# A nanobody against a KaiB domain protein from Magnetospirillum

The starting design is a nanobody that finds no well-defined seat on its target, a KaiB domain-containing protein from Magnetospirillum. All structures and binding outcomes here are computed predictions, not measurements.

Target: MSGKFELYVAGGAINSQTARRNLETAMARMNGGGEVEVIDVLADPKRALAAGILLTPALVRRQPKPVGMLLGTLTDHEVLLAFIRPADTP

Starting nanobody: DVQLVESGGGLVQPGGSLRLSCAYSGSISSISTIDWYRQAPGKERELVAGIIRGSPNIADSTNYADSVKGRFTISRDSAKNTVYLQMNSLKPEDTAVYYCNALVNLEDGDAVYWGQGTQVTVSS

Predicted structure:
Amino acid sequence: MSGKFELYVAGGAINSQTARRNLETAMARMNGGGEVEVIDVLADPKRALAAGILLTPALVRRQPKPVGMLLGTLTDHEVLLAFIRPADTP
Amino acid sequence: DVQLVESGGGLVQPGGSLRLSCAYSGSISSISTIDWYRQAPGKERELVAGIIRGSPNIADSTNYADSVKGRFTISRDSAKNTVYLQMNSLKPEDTAVYYCNALVNLEDGDAVYWGQGTQVTVSS
């Protein structure tokens, strides 16, 4: 089952661009990847509030369960890979 | 925390002018940007103009959406902790709720603060 992820960013902020690049790099290394939706909290603040996003960037995993969140620029590559790894992929 | 209070909105004829003010207060030393966004009914918020704060020896940087360049001017009065948006040559398509926004750099990430918004209506 492919994962479903949401990356919350604040416009063109440096930290948000760093997280975006790190996530793209990590997804490119994964076979079968997941779906990633990028949400700009400055364009859609109501959606960010509903998701409980207080700080950006934030990566939310909707699938696989349980729902989880990583904050910040996603610089710990091993933590990021473990977070995004598909449930059915060895 | 950062508090933002907008003022200066109202009803204006096409071709008219308004000046919006955004007073910011609270824990303001870590504010990195102060921007104006707007949201027309049924649309997402969009950037209008922004200020990237400089340091004591580096001036503020400004940026503008293409749709407002040459008509709108953003400025900051650091002594009054206020950012202004001077809006000239207003058009009906400028009708929106205008929001002040602050981006604050923290150790754990960036925090976003919004004002409550001020309505600008340009009647055709």

Numbering is sequential along each chain, and residues are the nanobody's unless assigned to the target. Each mutant is made from and compared with the parent, the best design so far.

## 1. Positions 106 and 110

Leu106 to Pro with Asp110 to Trp, both in the CDR3 loop, gives a poorer predicted binder. Neither design is reliably placed, so contacts cannot explain the difference.

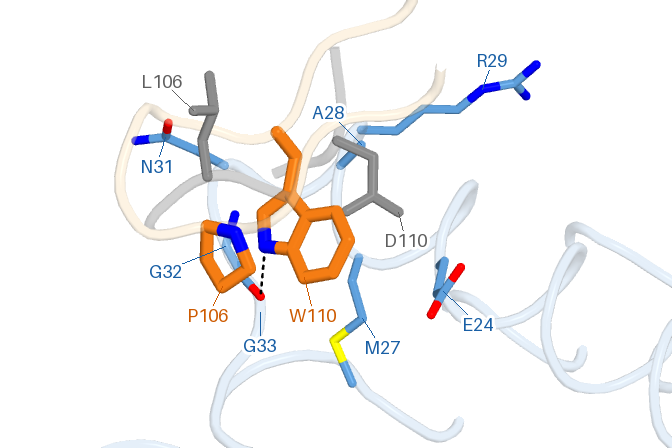
Leu106 to Pro and Asp110 to Trp near target Glu24, Met27 and Ala28, with the parent overlaid on the mutant's pose, old side chains gray, new ones orange and target residues blue. In every panel, a dashed line is a polar contact in that particular model; a bond that most other predictions lack is treated as absent in the text.

## 2. Position 107

Glu107 to Gly yields a far better predicted binder, which becomes the parent. CDR3 now docks, and the Gly107 backbone hydrogen-bonds to target Asn15. Glycine may permit a turn that glutamate resists, or simply remove an awkward charged side chain.

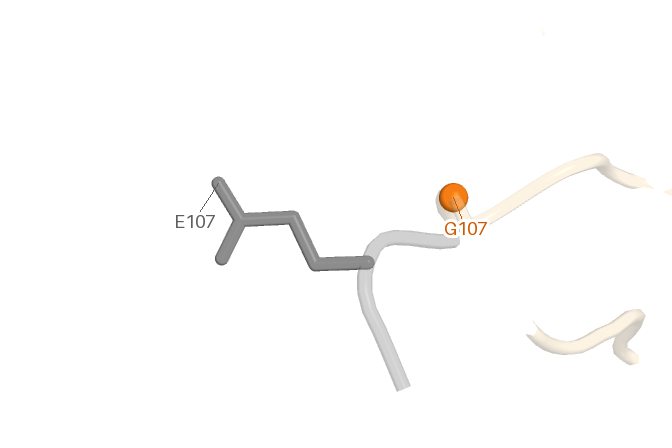
Glu107 to Gly, with no target residue near enough to draw.

## 3. Positions 110 and 112

With Asp110 to Gln and Val112 to Phe, the mutant is a far poorer predicted binder. In the parent, Asp110 hydrogen-bonds to target Asn15 and pairs backbones with target Thr56, while Val112 rests against target Leu42. The mutant has no settled pose, perhaps because the larger side chains do not fit.

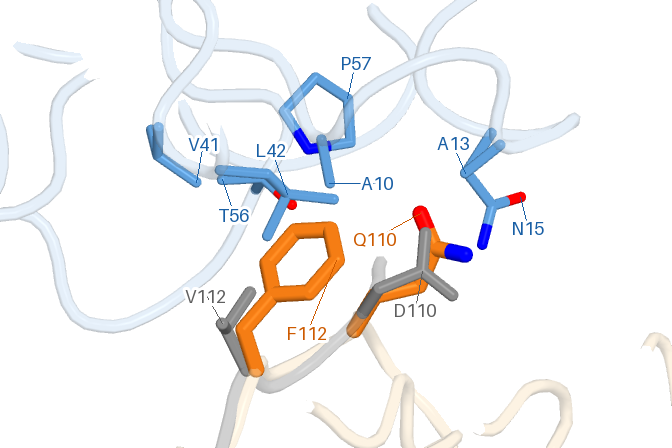
Asp110 to Gln and Val112 to Phe, overlaid on the parent's pose near target Asn15, Leu42 and Thr56.

## 4. Positions 109 and 110

Gly109 to Thr with Asp110 to His makes a much poorer predicted binder. Both original residues hydrogen-bond to target Asn15, Gly109 through its backbone, and the mutant cannot be placed reliably. A histidine ring may be a poor stand-in for a compact carboxylate.

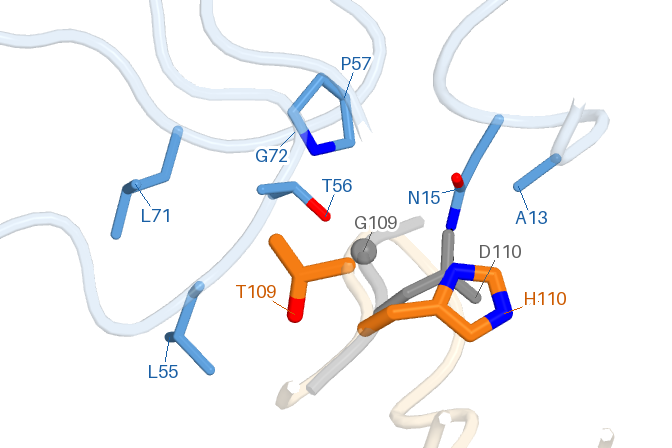
Gly109 to Thr and Asp110 to His near target Asn15, Leu55 and Thr56.

## 5. Positions 109 and 110

Gly109 to Asn and Asp110 to Phe produce a far poorer predicted binder. The defined pose around target Asn15 disappears. Phenylalanine's side chain cannot replace aspartate's hydrogen bonding, although Asn109 may also disturb the loop.

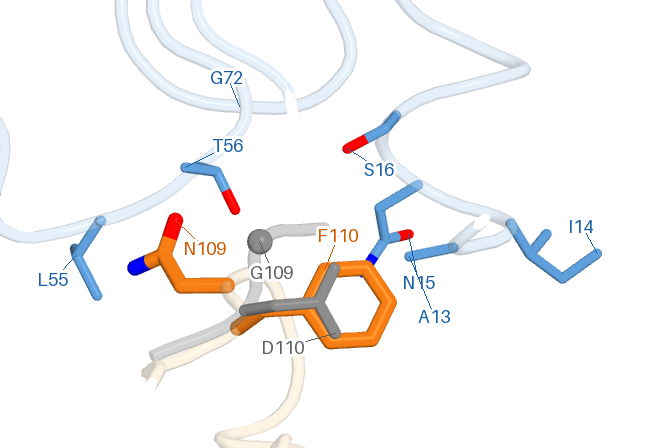
Gly109 to Asn and Asp110 to Phe, overlaid on the parent's pose near target Asn15, Leu55 and Thr56.

## 6. Position 58

Ile58 to Val gives a comparable predicted binder, and the parent stays. Neither side chain at this CDR2 position keeps contact with the target. Asp110 gains a backbone hydrogen bond to target Thr56, without evident benefit.

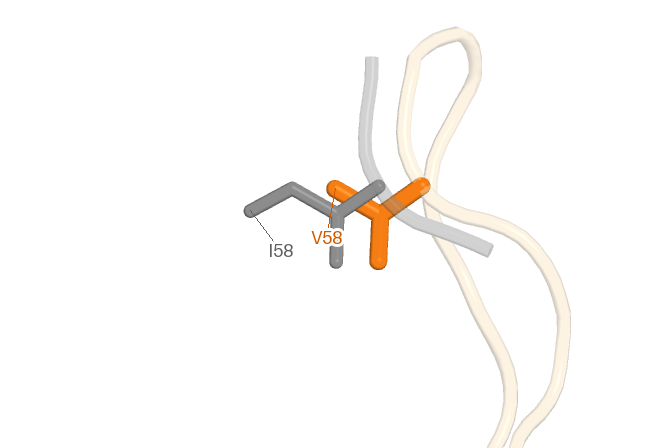
Ile58 to Val, with no target residue near enough to draw.

## 7. Positions 108 and 110

Changing Asp108 to Leu and Asp110 to Met leaves a far poorer predicted binder. The parent's aspartates pair backbones with target Thr73 and Thr56, respectively. Hydrophobic replacements could in principle keep those bonds, so the loss of a clear pose suggests that side-chain chemistry matters too.

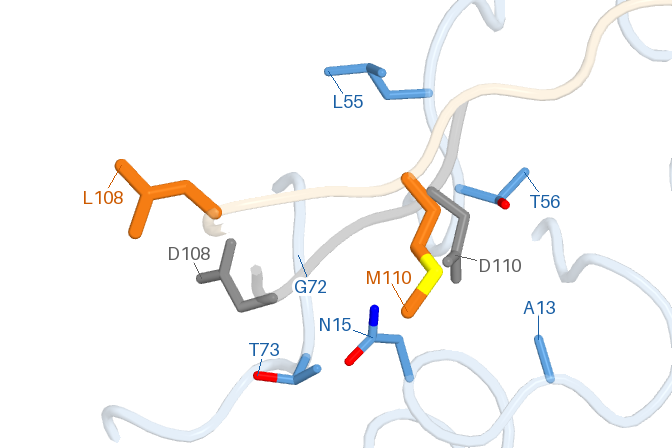
Asp108 to Leu and Asp110 to Met, overlaid on the parent's pose near target Asn15, Thr56 and Thr73.

## 8. Position 105

The Asn105 to Gln mutant is about as good a predicted binder as the parent, which is retained. Either amide only grazes target Asn15. Backbone hydrogen bonds from Asp108 to target Thr73 and from Gly109 to target Asn15 disappear, apparently at little cost.

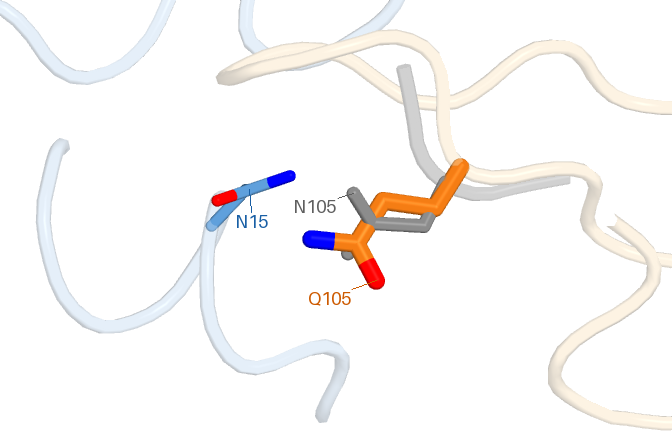
Asn105 to Gln beside target Asn15.

## 9. Positions 103 and 110

Leu103 to Gln with Asp110 to Thr results in a much poorer predicted binder. Leu103 normally lies against target Ala10, a nonpolar contact that glutamine probably suits less well. Threonine may also fail to reach target Asn15, and no dependable pose remains.

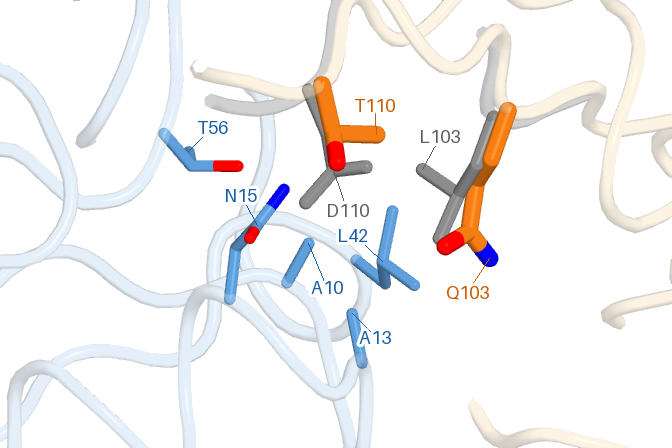
Leu103 to Gln and Asp110 to Thr, overlaid on the parent's pose near target Ala10, Asn15 and Leu42.

## 10. Positions 108 and 110

Asp108 to Asn and Asp110 to His give a far poorer predicted binder. The parent's hold on target Asn15, Thr56 and Thr73 gives way to uncertain placement. His110 is shared with mutant 4, making it the likelier cause.

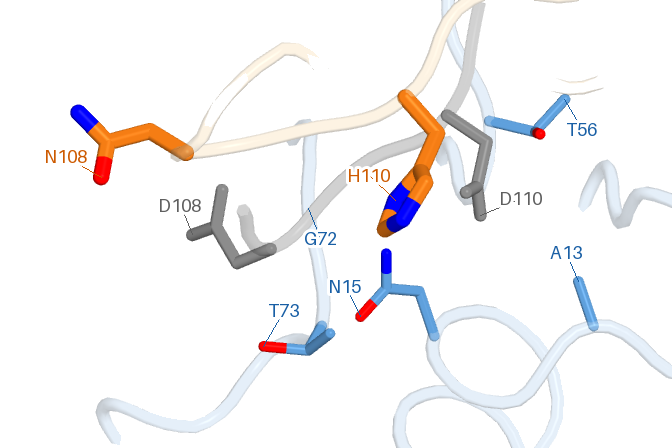
Asp108 to Asn and Asp110 to His, overlaid on the parent's pose near target Asn15, Thr56 and Thr73.

## 11. Positions 108 and 110

After Asp108 to Glu and Asp110 to Gly, the nanobody is a far poorer predicted binder. It lacks a definite pose, and Gly110 offers target Asn15 no side chain. Since both small and large replacements accompany losses, crowding alone seems an inadequate explanation at 110.

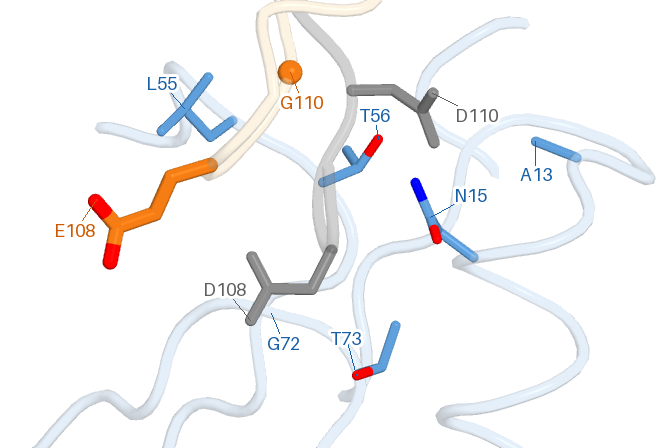
Asp108 to Glu and Asp110 to Gly, overlaid on the parent's pose near target Asn15, Thr56 and Thr73.

## 12. Positions 55 and 109

Ser55 to Gly with Gly109 to Thr makes a better predicted binder, and both substitutions are carried forward. Thr109 keeps the backbone hydrogen bond to target Asn15 and adds packing against target Leu55, though Asp108 loses its backbone bond to target Thr73.

Position 55, in CDR2, has no lasting target contact before or after, so threonine's packing is the more plausible, though unisolated, source of the gain. Its acceptance here further implicates His110 in mutant 4.

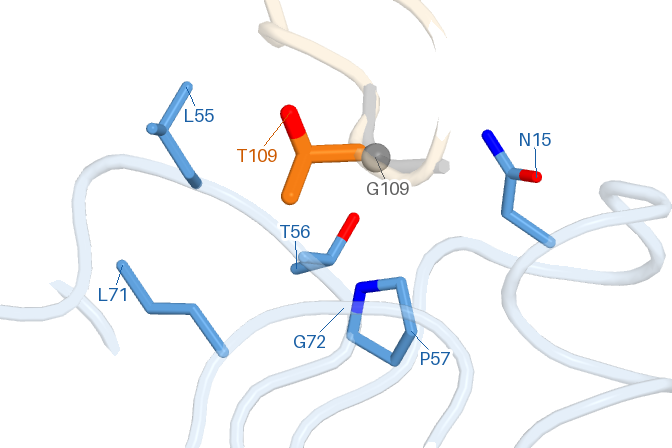
Gly109 to Thr near target Asn15, Leu55 and Thr56.

## 13. Positions 53, 108 and 112

Together, Arg53 to Ile, Asp108 to Asn and Val112 to Ala yield a better predicted binder, the new parent. Where Asp108 only brushes the surface, neutral Asn108 packs against target Gly72. The smaller Ala112 largely withdraws from target Leu42, which Leu103 now contacts, while position 53 in CDR2 still has no steady partner. The loop may sit more snugly, but no single substitution can take the credit.

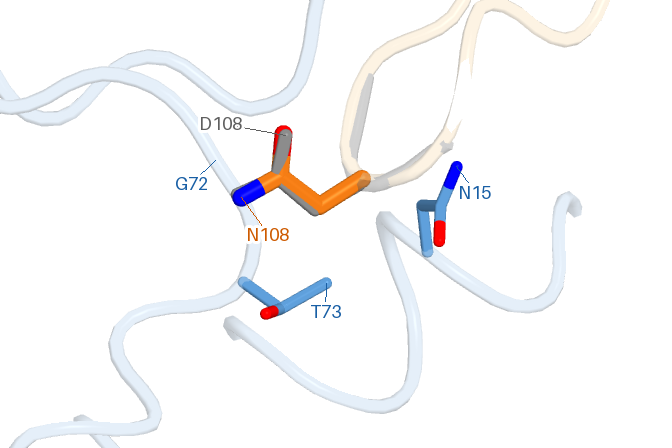
Asp108 to Asn near target Asn15, Gly72 and Thr73.

## 14. Positions 33, 107 and 108

Thr33 to Ser, Gly107 to Arg and Asn108 to Asp produce a poorer predicted binder. Arg107 preserves the backbone bond to target Asn15, but Asp108 gives up the packing on target Gly72. Position 33, in CDR1, makes no steady contact. Lost packing, reduced loop flexibility or both could be responsible.

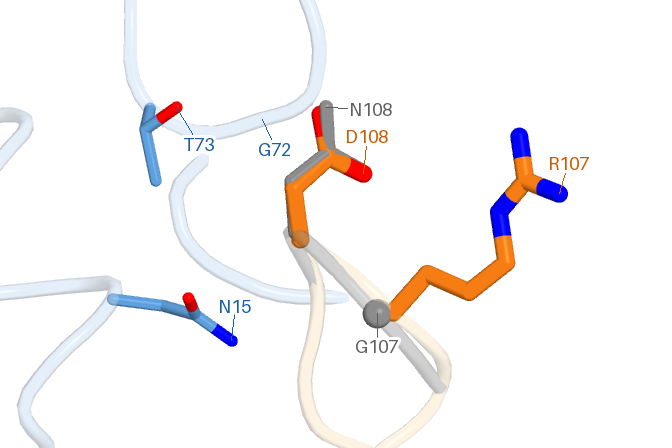
Gly107 to Arg and Asn108 to Asp near target Asn15, Gly72 and Thr73.

## 15. Positions 105, 108 and 110

The mutant combining Asn105 to Asp, Asn108 to Ser and Asp110 to Tyr is a far poorer predicted binder. In the parent, Asp110 both hydrogen-bonds to and packs against target Asn15, and Asn108 meets target Gly72. The mutant has no reliable pose, possibly because tyrosine cannot reproduce that close polar fit.

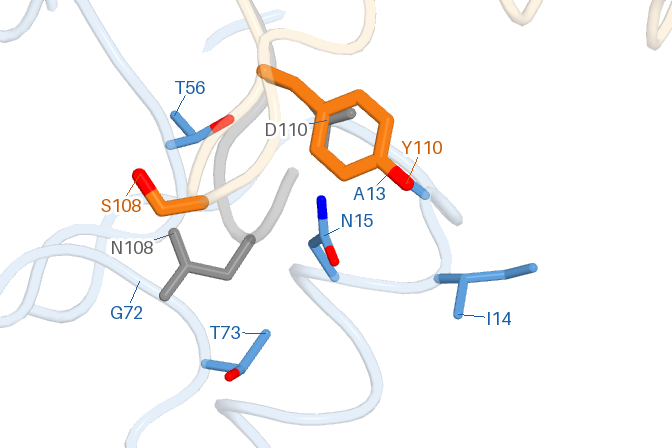
Asn108 to Ser and Asp110 to Tyr, overlaid on the parent's pose near target Asn15, Thr56 and Gly72.

## 16. Positions 33, 34 and 107

Thr33 to Ser, Ile34 to Val and Gly107 to Arg give a much poorer predicted binder. Neither CDR1 position steadily touches the target, and Arg107 keeps the backbone bond to target Asn15, so the contacts do not explain the drop. Ser33 and Arg107 also occur together in mutant 14, leaving their effects entangled.

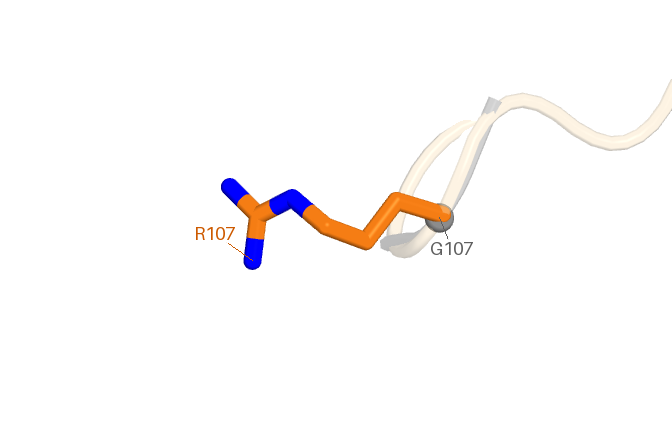
Gly107 to Arg, with no target residue near enough to draw.

## 17. Positions 101, 109 and 112

With Asn101 to Trp, Thr109 to His and Ala112 to Trp, the design is a far poorer predicted binder. The parent's Asn101 and Ala112 skim target Leu42, and Thr109 fits against target Leu55 and Thr56. Bulky rings may overfill these spaces, which would account for the mutant's uncertain placement.

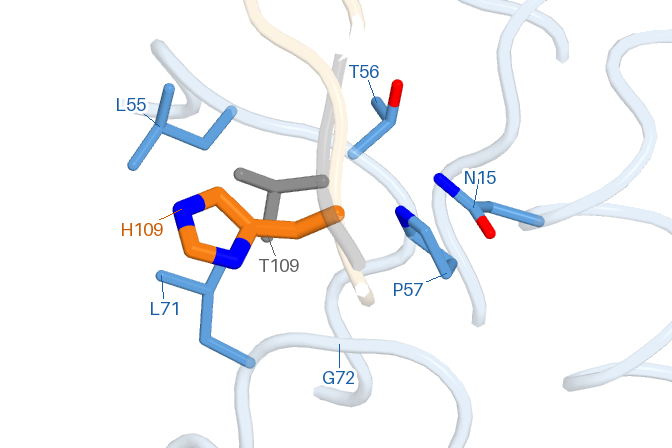
Thr109 to His near target Asn15, Leu55 and Thr56.

## 18. Positions 103, 105 and 109

Leu103 to Ser, Asn105 to Ala and Thr109 to Ile make a far poorer predicted binder. Ser103 meets target Ala13 instead of target Ala10 and Leu42. Ala105 still grazes target Asn15, and Ile109 keeps threonine's contacts while reaching target Leu71.

The pose shifts: Ser32 gains packing on target Ile14, and Tyr37 packs against and hydrogen-bonds to target Asp40. Framework Arg45, however, loses its backbone bond to target Ala43 and its packing on target Pro45. The new contacts apparently do not compensate for the old.

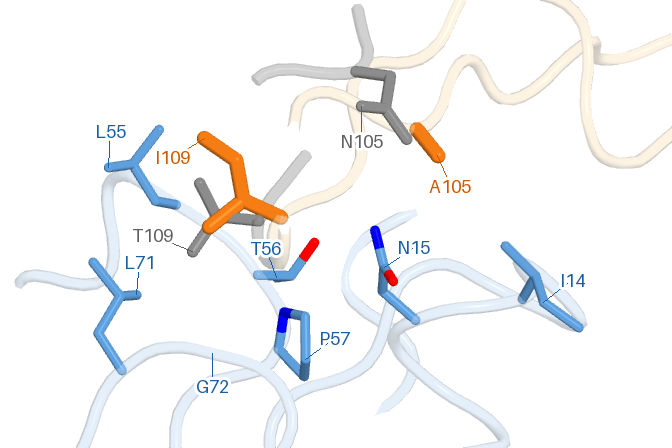
Asn105 to Ala and Thr109 to Ile near target Asn15, Leu55 and Leu71.

## The resulting design and its interface

Mutant 13 is the best design overall, a far better predicted binder than the start, with a confidently modelled interface. It carries Arg53 to Ile, Ser55 to Gly, Glu107 to Gly, Asp108 to Asn, Gly109 to Thr and Val112 to Ala.

Final nanobody: DVQLVESGGGLVQPGGSLRLSCAYSGSISSISTIDWYRQAPGKERELVAGIIIGGPNIADSTNYADSVKGRFTISRDSAKNTVYLQMNSLKPEDTAVYYCNALVNLGNTDAAYWGQGTQVTVSS

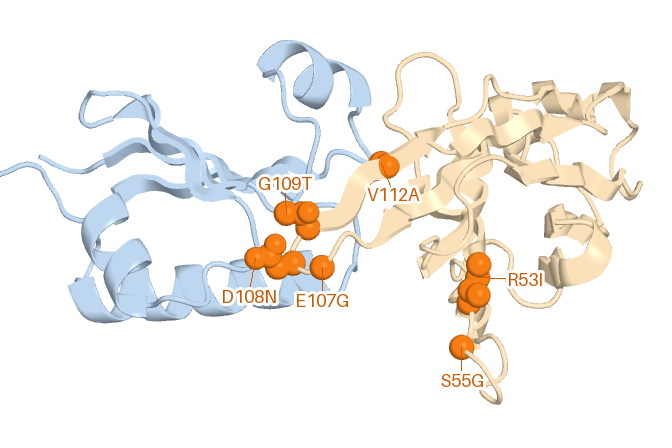
The final complex, with the target pale blue, the nanobody pale orange and side chains that differ from the start as orange spheres.

The predictions favor a compact CDR3 segment gathered around target Asn15. Gly107, the only substitution to help when tested alone, contributes a backbone hydrogen bond. Asn108 packs on target Gly72, Thr109 sets a small branched side chain against target Leu55 and Thr56, and Asp110 links target Asn15 and Thr56.

They also favor nonpolar cover for target Leu42, supplied by Leu103 and framework Tyr37 and Trp114, with a small residue at 112. Framework Arg45 holds target Ala43 and Pro45. Glu44 also packs on target Ala43 but lies near target Asp44, a possible repulsion that remains untested.

Above all, the predictions argue against replacing Asp110: every mutant lacking it fares worse, although it is never changed alone. On similarly combined evidence, they disfavor arginine at 107, polar residues at 103 and bulky rings at 101, 109 and 112.